# Mutational analysis of a minibinder against a BolA family protein

The target is a BolA family transcriptional regulator from Alphaproteobacteria.

Target sequence: MGILQNIEKKLESTFSPDFLRVTDESEKHRGHANWIEGKSTHFKVEISAKELLDMSRVAQHRAITSVLREEFEQGLHALAIKVVDTPPR

Starting binder sequence: QLLFKKIVEGKGNYTKKELEKLIEKYEKEGKEILKKYFKKLPGWYYDNELVVEPNAILVKVSLVNKKTGENAAFYARIPLNGSKKITIFLIQ

All structures and binding effects reported here are predicted by computation, not measured in a laboratory.

## 1. Leu50Lys and Val52Leu

Together, Leu50Lys and Val52Leu push predicted binding downward from the starting binder, which is the template until a mutant improves on it. In the template, both positions lie on strand 2 and form backbone hydrogen bonds with target Ile81 and Leu79. Leu50 rests against target Arg57, and Val52 against target His61, Thr65, Phe72 and Ile81. The mutant cannot be placed reliably on the target, and the two effects cannot be separated.

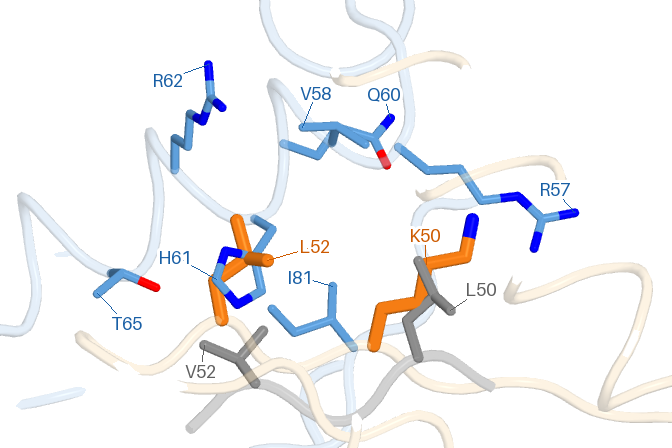
Leu50Lys and Val52Leu overlaid on the template's pose near target Arg57, His61 and Ile81, with old side chains gray, new ones orange and target residues blue. Here and below, any dashes link polar atoms that lie close in one sampled model; a bond that most other predictions lack is treated as absent in the text.

## 2. Glu49Ile

The Glu49Ile mutant is predicted to bind far more loosely than the template. Binder Glu49, on strand 2, forms a salt bridge with target Lys44 that isoleucine cannot make. Losing this charge pair is a plausible cause, although the mutant yields no dependable model of the complex.

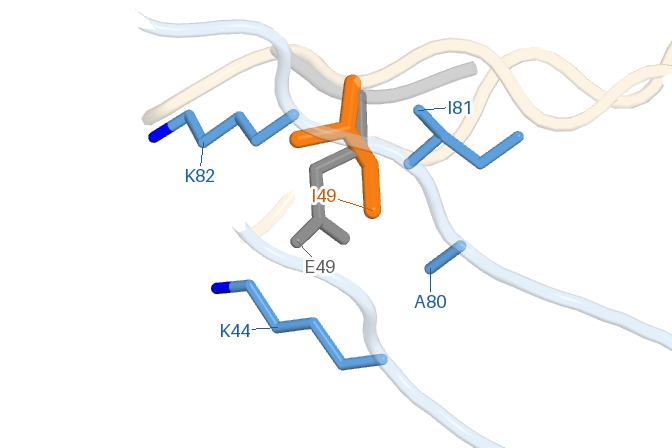
Glu49Ile overlaid on the template's pose beside target Lys44, Ala80 and Lys82.

## 3. Glu53Leu and Ile91Met

The binder is changed by Glu53Leu and Ile91Met, with no net effect on predicted binding. On strand 2, Leu53 lies against target Ala78 as the glutamate does, and on strand 5, either residue at position 91 only grazes target His32. Binder Leu50 loses its contact with target Arg57.

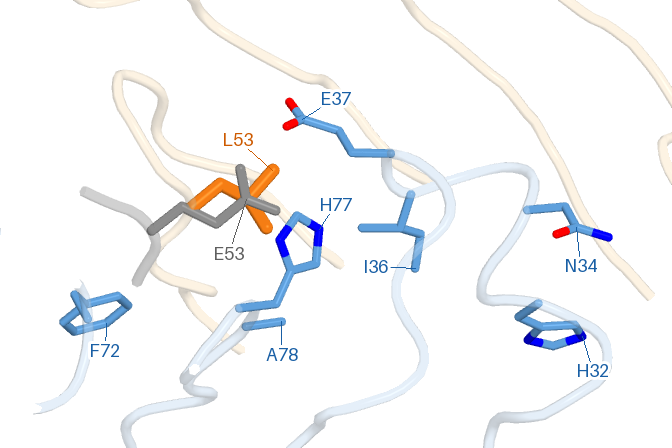
Glu53Leu with target His32, Phe72, His77 and Ala78.

## 4. Ile57Tyr

Ile57Tyr moves predicted binding essentially nowhere. This strand 3 side chain shifts from target His61 to Val58, while binder Leu50 trades target Arg57 for His61. Binder Leu19 and Val52 lose their respective contacts with target Val58 and Phe72, and binder Glu49 nears the like-charged target Glu25. The gains and losses may cancel.

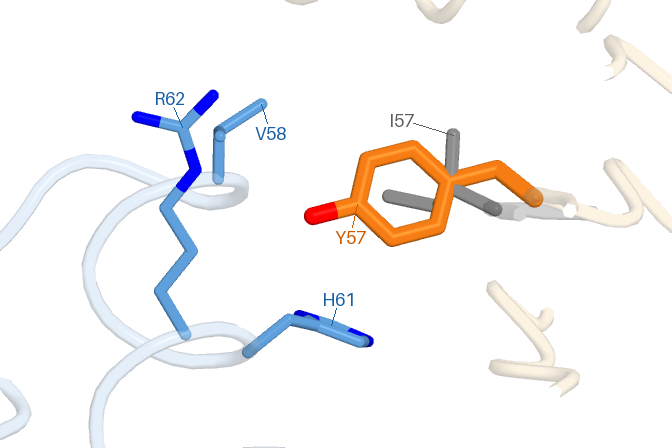
Ile57Tyr with target Val58, His61 and Arg62.

## 5. Leu80Tyr

The Leu80Tyr mutant is expected to bind on par with the template. Leu80, in a binder loop, only brushes target His61, and tyrosine makes no persistent contact, so the position appears peripheral.

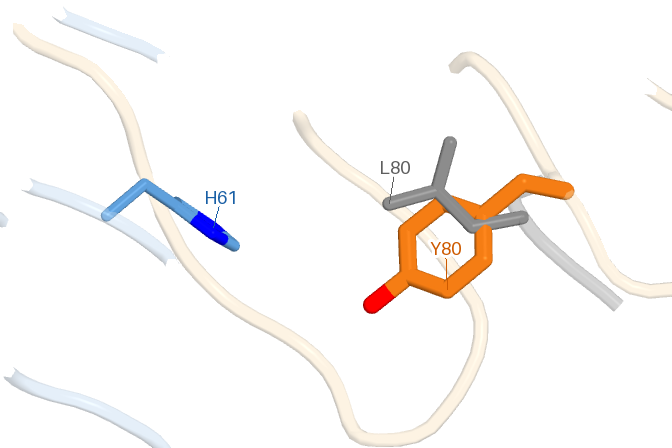
Leu80Tyr with target His61.

## 6. Val52Ala

The binder is changed by Val52Ala, and a large enhancement of predicted binding follows. Alanine keeps the backbone hydrogen bond with target Leu79 but gives up valine's packing against target His61, Thr65, Phe72 and Ile81. Lost contacts do not themselves explain a gain. One inference is that the branched valine crowds this site, whereas a methyl group lets the paired strands settle together. This mutant becomes the template.

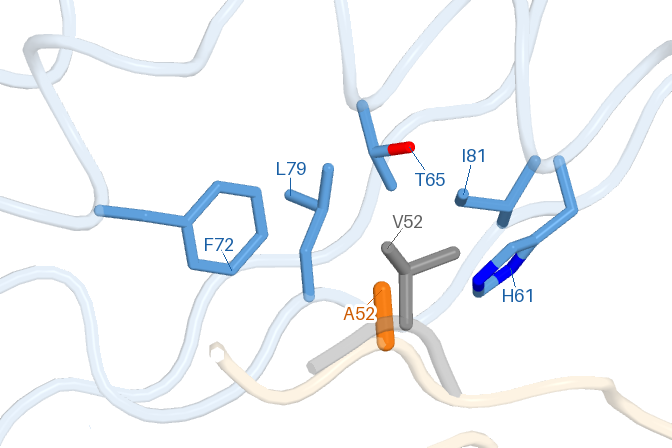
Val52Ala among target His61, Thr65, Phe72, Leu79 and Ile81.

## 7. Gln92Gly

Gln92Gly pushes computed binding neither up nor down. This is the binder's last residue, on strand 5, and neither glutamine nor glycine holds a contact with the target.

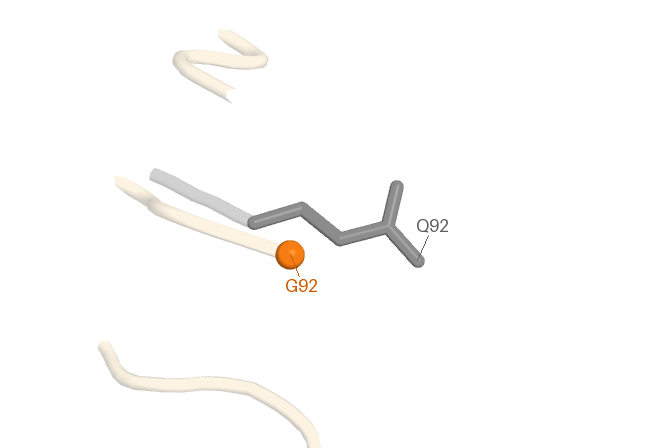
Gln92Gly, with no target residue near enough to draw.

## 8. Ala52Leu and Gln92Tyr

The mutant carrying Ala52Leu and Gln92Tyr is predicted to bind far more loosely than the template. Leu52 retains the backbone bond with target Leu79 and presses against target His61, Ile64, Thr65, Leu79 and Ile81. Binder Asn71 gains hydrogen bonds to target His32, while Tyr92 finds no stable partner. Crowding at position 52 is the likelier cause, though it is not isolated here.

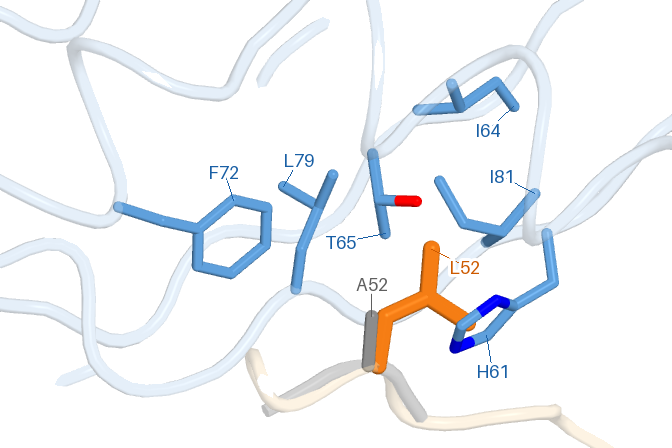
Ala52Leu among target His61, Ile64, Thr65, Leu79 and Ile81.

## 9. Leu19Tyr

The binder is changed by Leu19Tyr, and predicted binding is impaired. Both side chains reach from helix 1 to target Val58, but in the mutant, binder Lys16 and Glu20 no longer pack there, and Glu20 lies against target Ser56 and Arg57 instead. The larger ring may disturb how the helix sits around Val58.

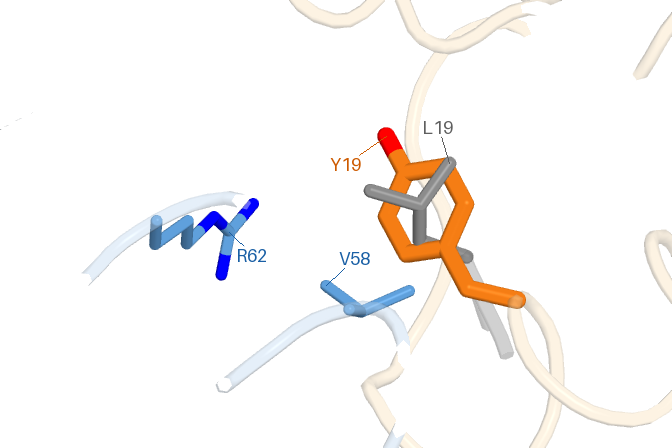
Leu19Tyr with target Val58 and Arg62.

## 10. Pro54Tyr and Gln92Leu

Pro54Tyr and Gln92Leu leave predicted binding basically where it is. In the loop after strand 2, Tyr54 preserves proline's contact with target Phe72 and also reaches target Glu73, without evident benefit. Position 92 still has no lasting contact.

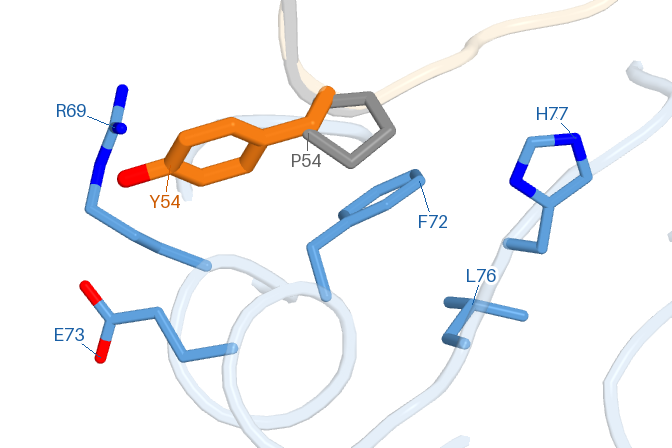
Pro54Tyr with target Phe72, Glu73 and His77.

## 11. Lys5Val and Glu27Leu

The mutant carrying Lys5Val and Glu27Leu is predicted to bind more tightly than the template. On helix 1, Glu27 forms a salt bridge with target Arg57, whereas Leu27 scarcely reaches it, and the arginine gains a hydrogen bond with binder Asn48. Position 5, on strand 1, has no consistent target contact in either form. The benefit could come from the new arrangement around Arg57 or from valine's preference for strands. Both mutations are carried forward.

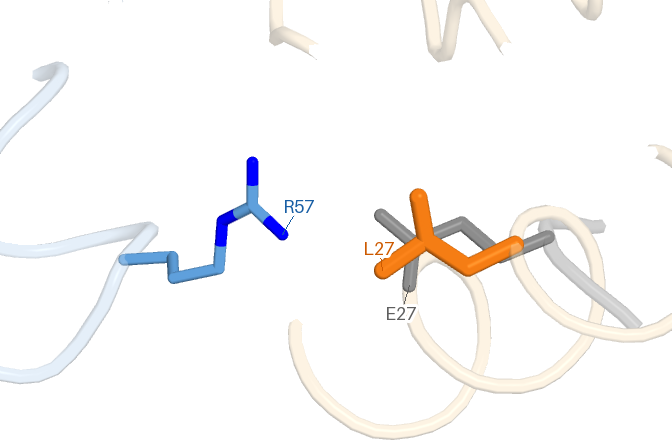
Glu27Leu with target Arg57.

## 12. Leu50Trp and Pro54Lys

The binder is changed by Leu50Trp and Pro54Lys. What follows is a large impairment of predicted binding. Trp50 keeps leucine's contacts and adds packing against target Gln60, His61, Ile64 and Ile81, plus a hydrogen bond to Gln60. However, binder Asn48 loses its hydrogen bonds to target Arg57 and Lys82, and Lys54 retains target Phe72 but not His77. The bulky indole may displace strand 2, or the loop may need proline's rigidity.

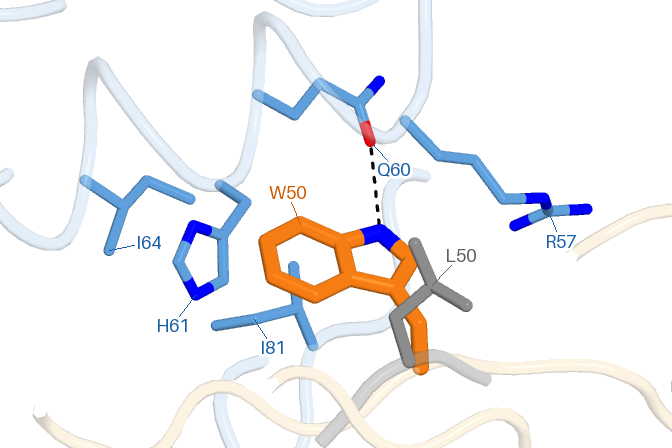
Leu50Trp among target Arg57, Gln60, His61, Ile64 and Ile81.

## 13. Glu49Lys and Ala52Leu

Glu49Lys and Ala52Leu push predicted binding sharply downward. In the template, Glu49 pairs with target Lys44 and touches target Ala80, while Ala52 bonds to the backbone of target Leu79. The mutant has no trustworthy bound structure, but charge repulsion at position 49 and crowding at position 52 would both fit earlier results.

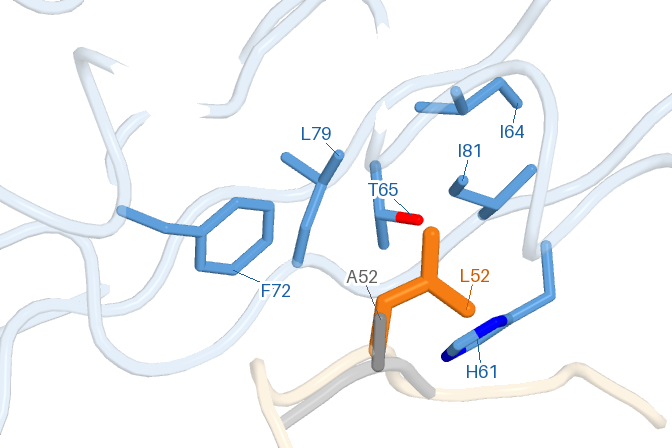
Ala52Leu with target His61, Thr65, Phe72 and Leu79.

## 14. Lys16Asp and Leu27Asp

With Lys16Asp and Leu27Asp, predicted affinity is on par with the template. On helix 1, Asp16 keeps the contact with target Val58 and adds a salt bridge to target Arg62. Asp27 restores a salt bridge to target Arg57, which loses its hydrogen bond with binder Asn48. The new charge pairs may only just repay the cost of shedding water.

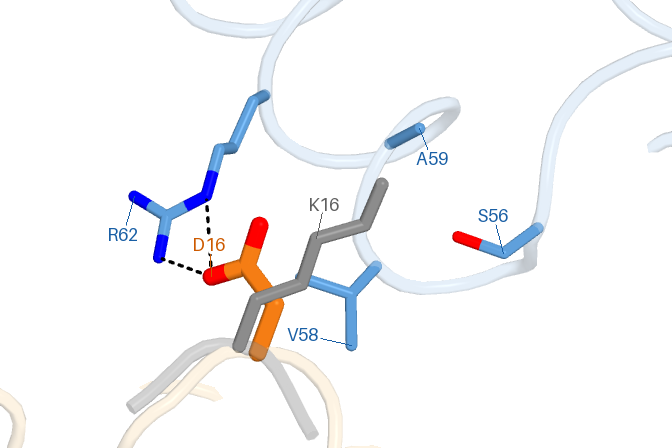
Lys16Asp with target Ser56, Val58, Ala59 and Arg62.

## 15. Lys16Ile and Glu49Arg

The binder is changed by Lys16Ile and Glu49Arg, and the predicted result is impaired binding. Ile16 touches target Arg62 as well as Val58. Arg49 lies along target Lys44, Ala80 and Lys82, replacing the salt bridge to Lys44 with two neighbouring positive charges. This reversal is the more plausible cause, although a contribution from Ile16 is not excluded.

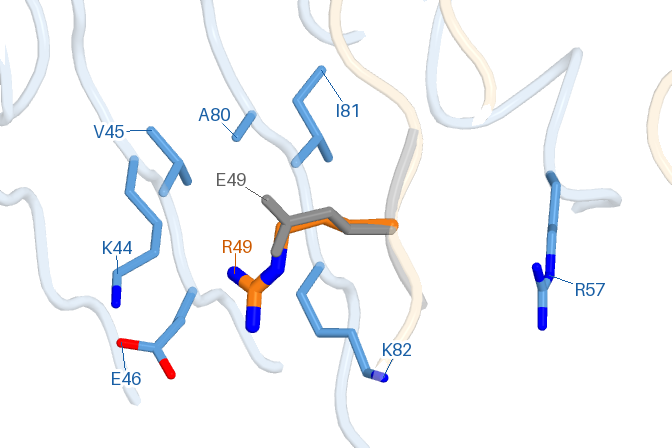
Glu49Arg with target Lys44, Ala80 and Lys82.

## 16. Asn71Glu

Asn71Glu shifts modelled binding in neither direction. On binder strand 4, neither the asparagine nor the glutamate engages the target consistently, so the added charge appears to have no partner there.

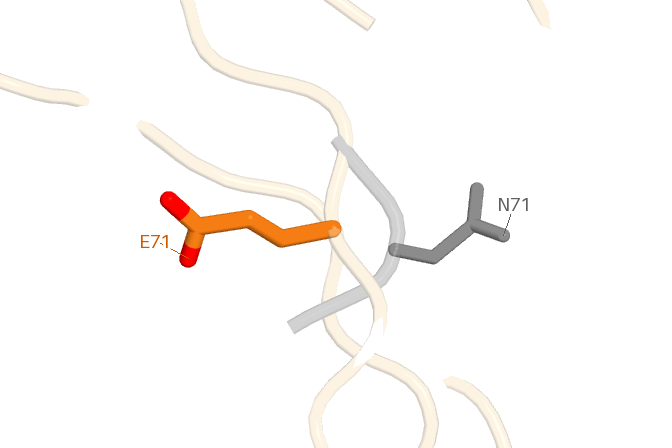
Asn71Glu, with no target residue within drawing range.

## 17. Lys16Asp

The single Lys16Asp mutant is predicted to bind about as tightly as the template. Asp16 again keeps target Val58 and pairs with target Arg62. Binder Glu20 gains hydrogen bonds to the backbone of target Arg57 and Val58, and binder Glu24 gains a salt bridge to Arg57. These extra polar contacts bring no evident advantage.

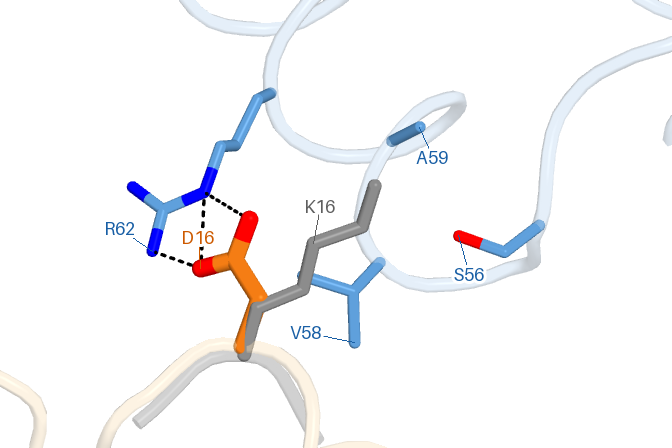
Lys16Asp beside target Val58 and Arg62.

## 18. Ala52Val

The binder is changed by Ala52Val, and a large loss of predicted binding follows. Valine keeps the backbone bond and contacts target His61, Thr65, Phe72, Leu79 and Ile81. Binder Glu24 and Ile91 also gain contacts, with target Arg57 and His32 respectively. This reversion isolates position 52 and supports the inference that the site has little room beyond a methyl group.

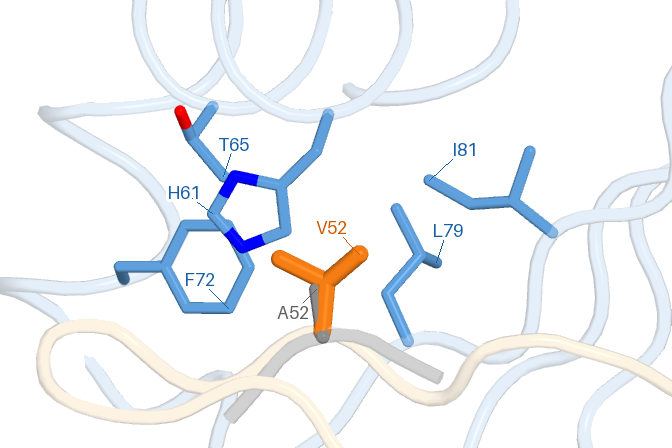
Ala52Val among target His61, Thr65, Phe72, Leu79 and Ile81.

## 19. Ile57Met and Phe74Val

Ile57Met and Phe74Val push predicted binding upward. Met57 lies against target His61 as isoleucine does, and position 74, on strand 4, has no sustained target contact before or after. Binder Ile23 and Leu50 gain packing against target Arg57 and His61 respectively, and binder Glu20 bonds to the backbone of target Val58. A flexible methionine, a smaller residue 74 or both may let the binder settle more closely. Both mutations are retained.

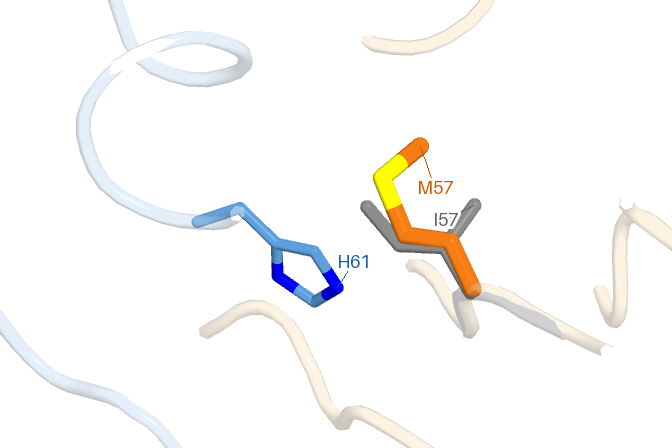
Ile57Met with target His61.

## Final design and target preferences

The best design carries Lys5Val, Glu27Leu, Val52Ala, Ile57Met and Phe74Val. It is predicted to bind far better than the starting binder, and its interface is modelled with confidence.

Final binder sequence: QLLFVKIVEGKGNYTKKELEKLIEKYLKEGKEILKKYFKKLPGWYYDNELVAEPNAMLVKVSLVNKKTGENAAVYARIPLNGSKKITIFLIQ

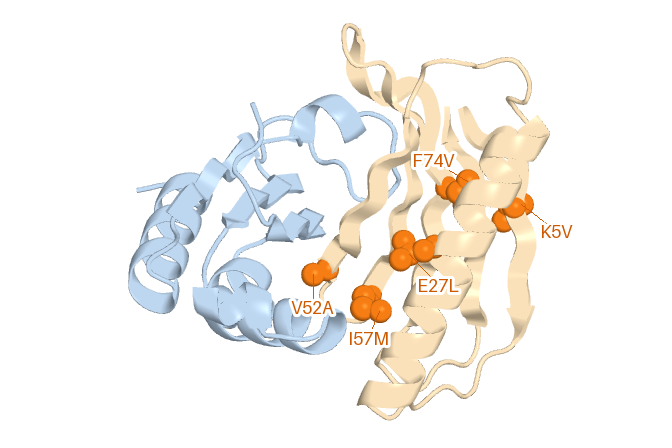
The final complex, with the target pale blue, the binder pale orange and side chains that differ from the start as orange spheres.

The predictions favor a binder strand that pairs with the target backbone at Leu79 and Ile81. The clearest preference is for alanine at binder position 52, followed by glutamate at position 49, opposite target Lys44. The best design also keeps Leu50 against target Arg57 and His61, and Pro54 against target Phe72 and His77. Binder Asp47, Asn48 and Val51 contact target Lys82, Arg57 and Ala80 respectively, although no mutant tests them.

Beside this strand, binder Lys16, Leu19 and Glu20 surround target Val58, with leucine favored over tyrosine at position 19. The nonpolar binder residues Ile23 and Met57 cover target Arg57 and His61. Met57 is favored together with Val74, and Leu27 together with Val5, but their individual contributions are unresolved.

The predictions disfavor valine or leucine at binder position 52, hydrophobic or positive residues at position 49, and the combination of Trp50 with Lys54. Extra salt bridges from helix 1 bring no clear gain. Overall, they favor an uncrowded, charge-matched strand pairing over larger side chains that merely add contacts.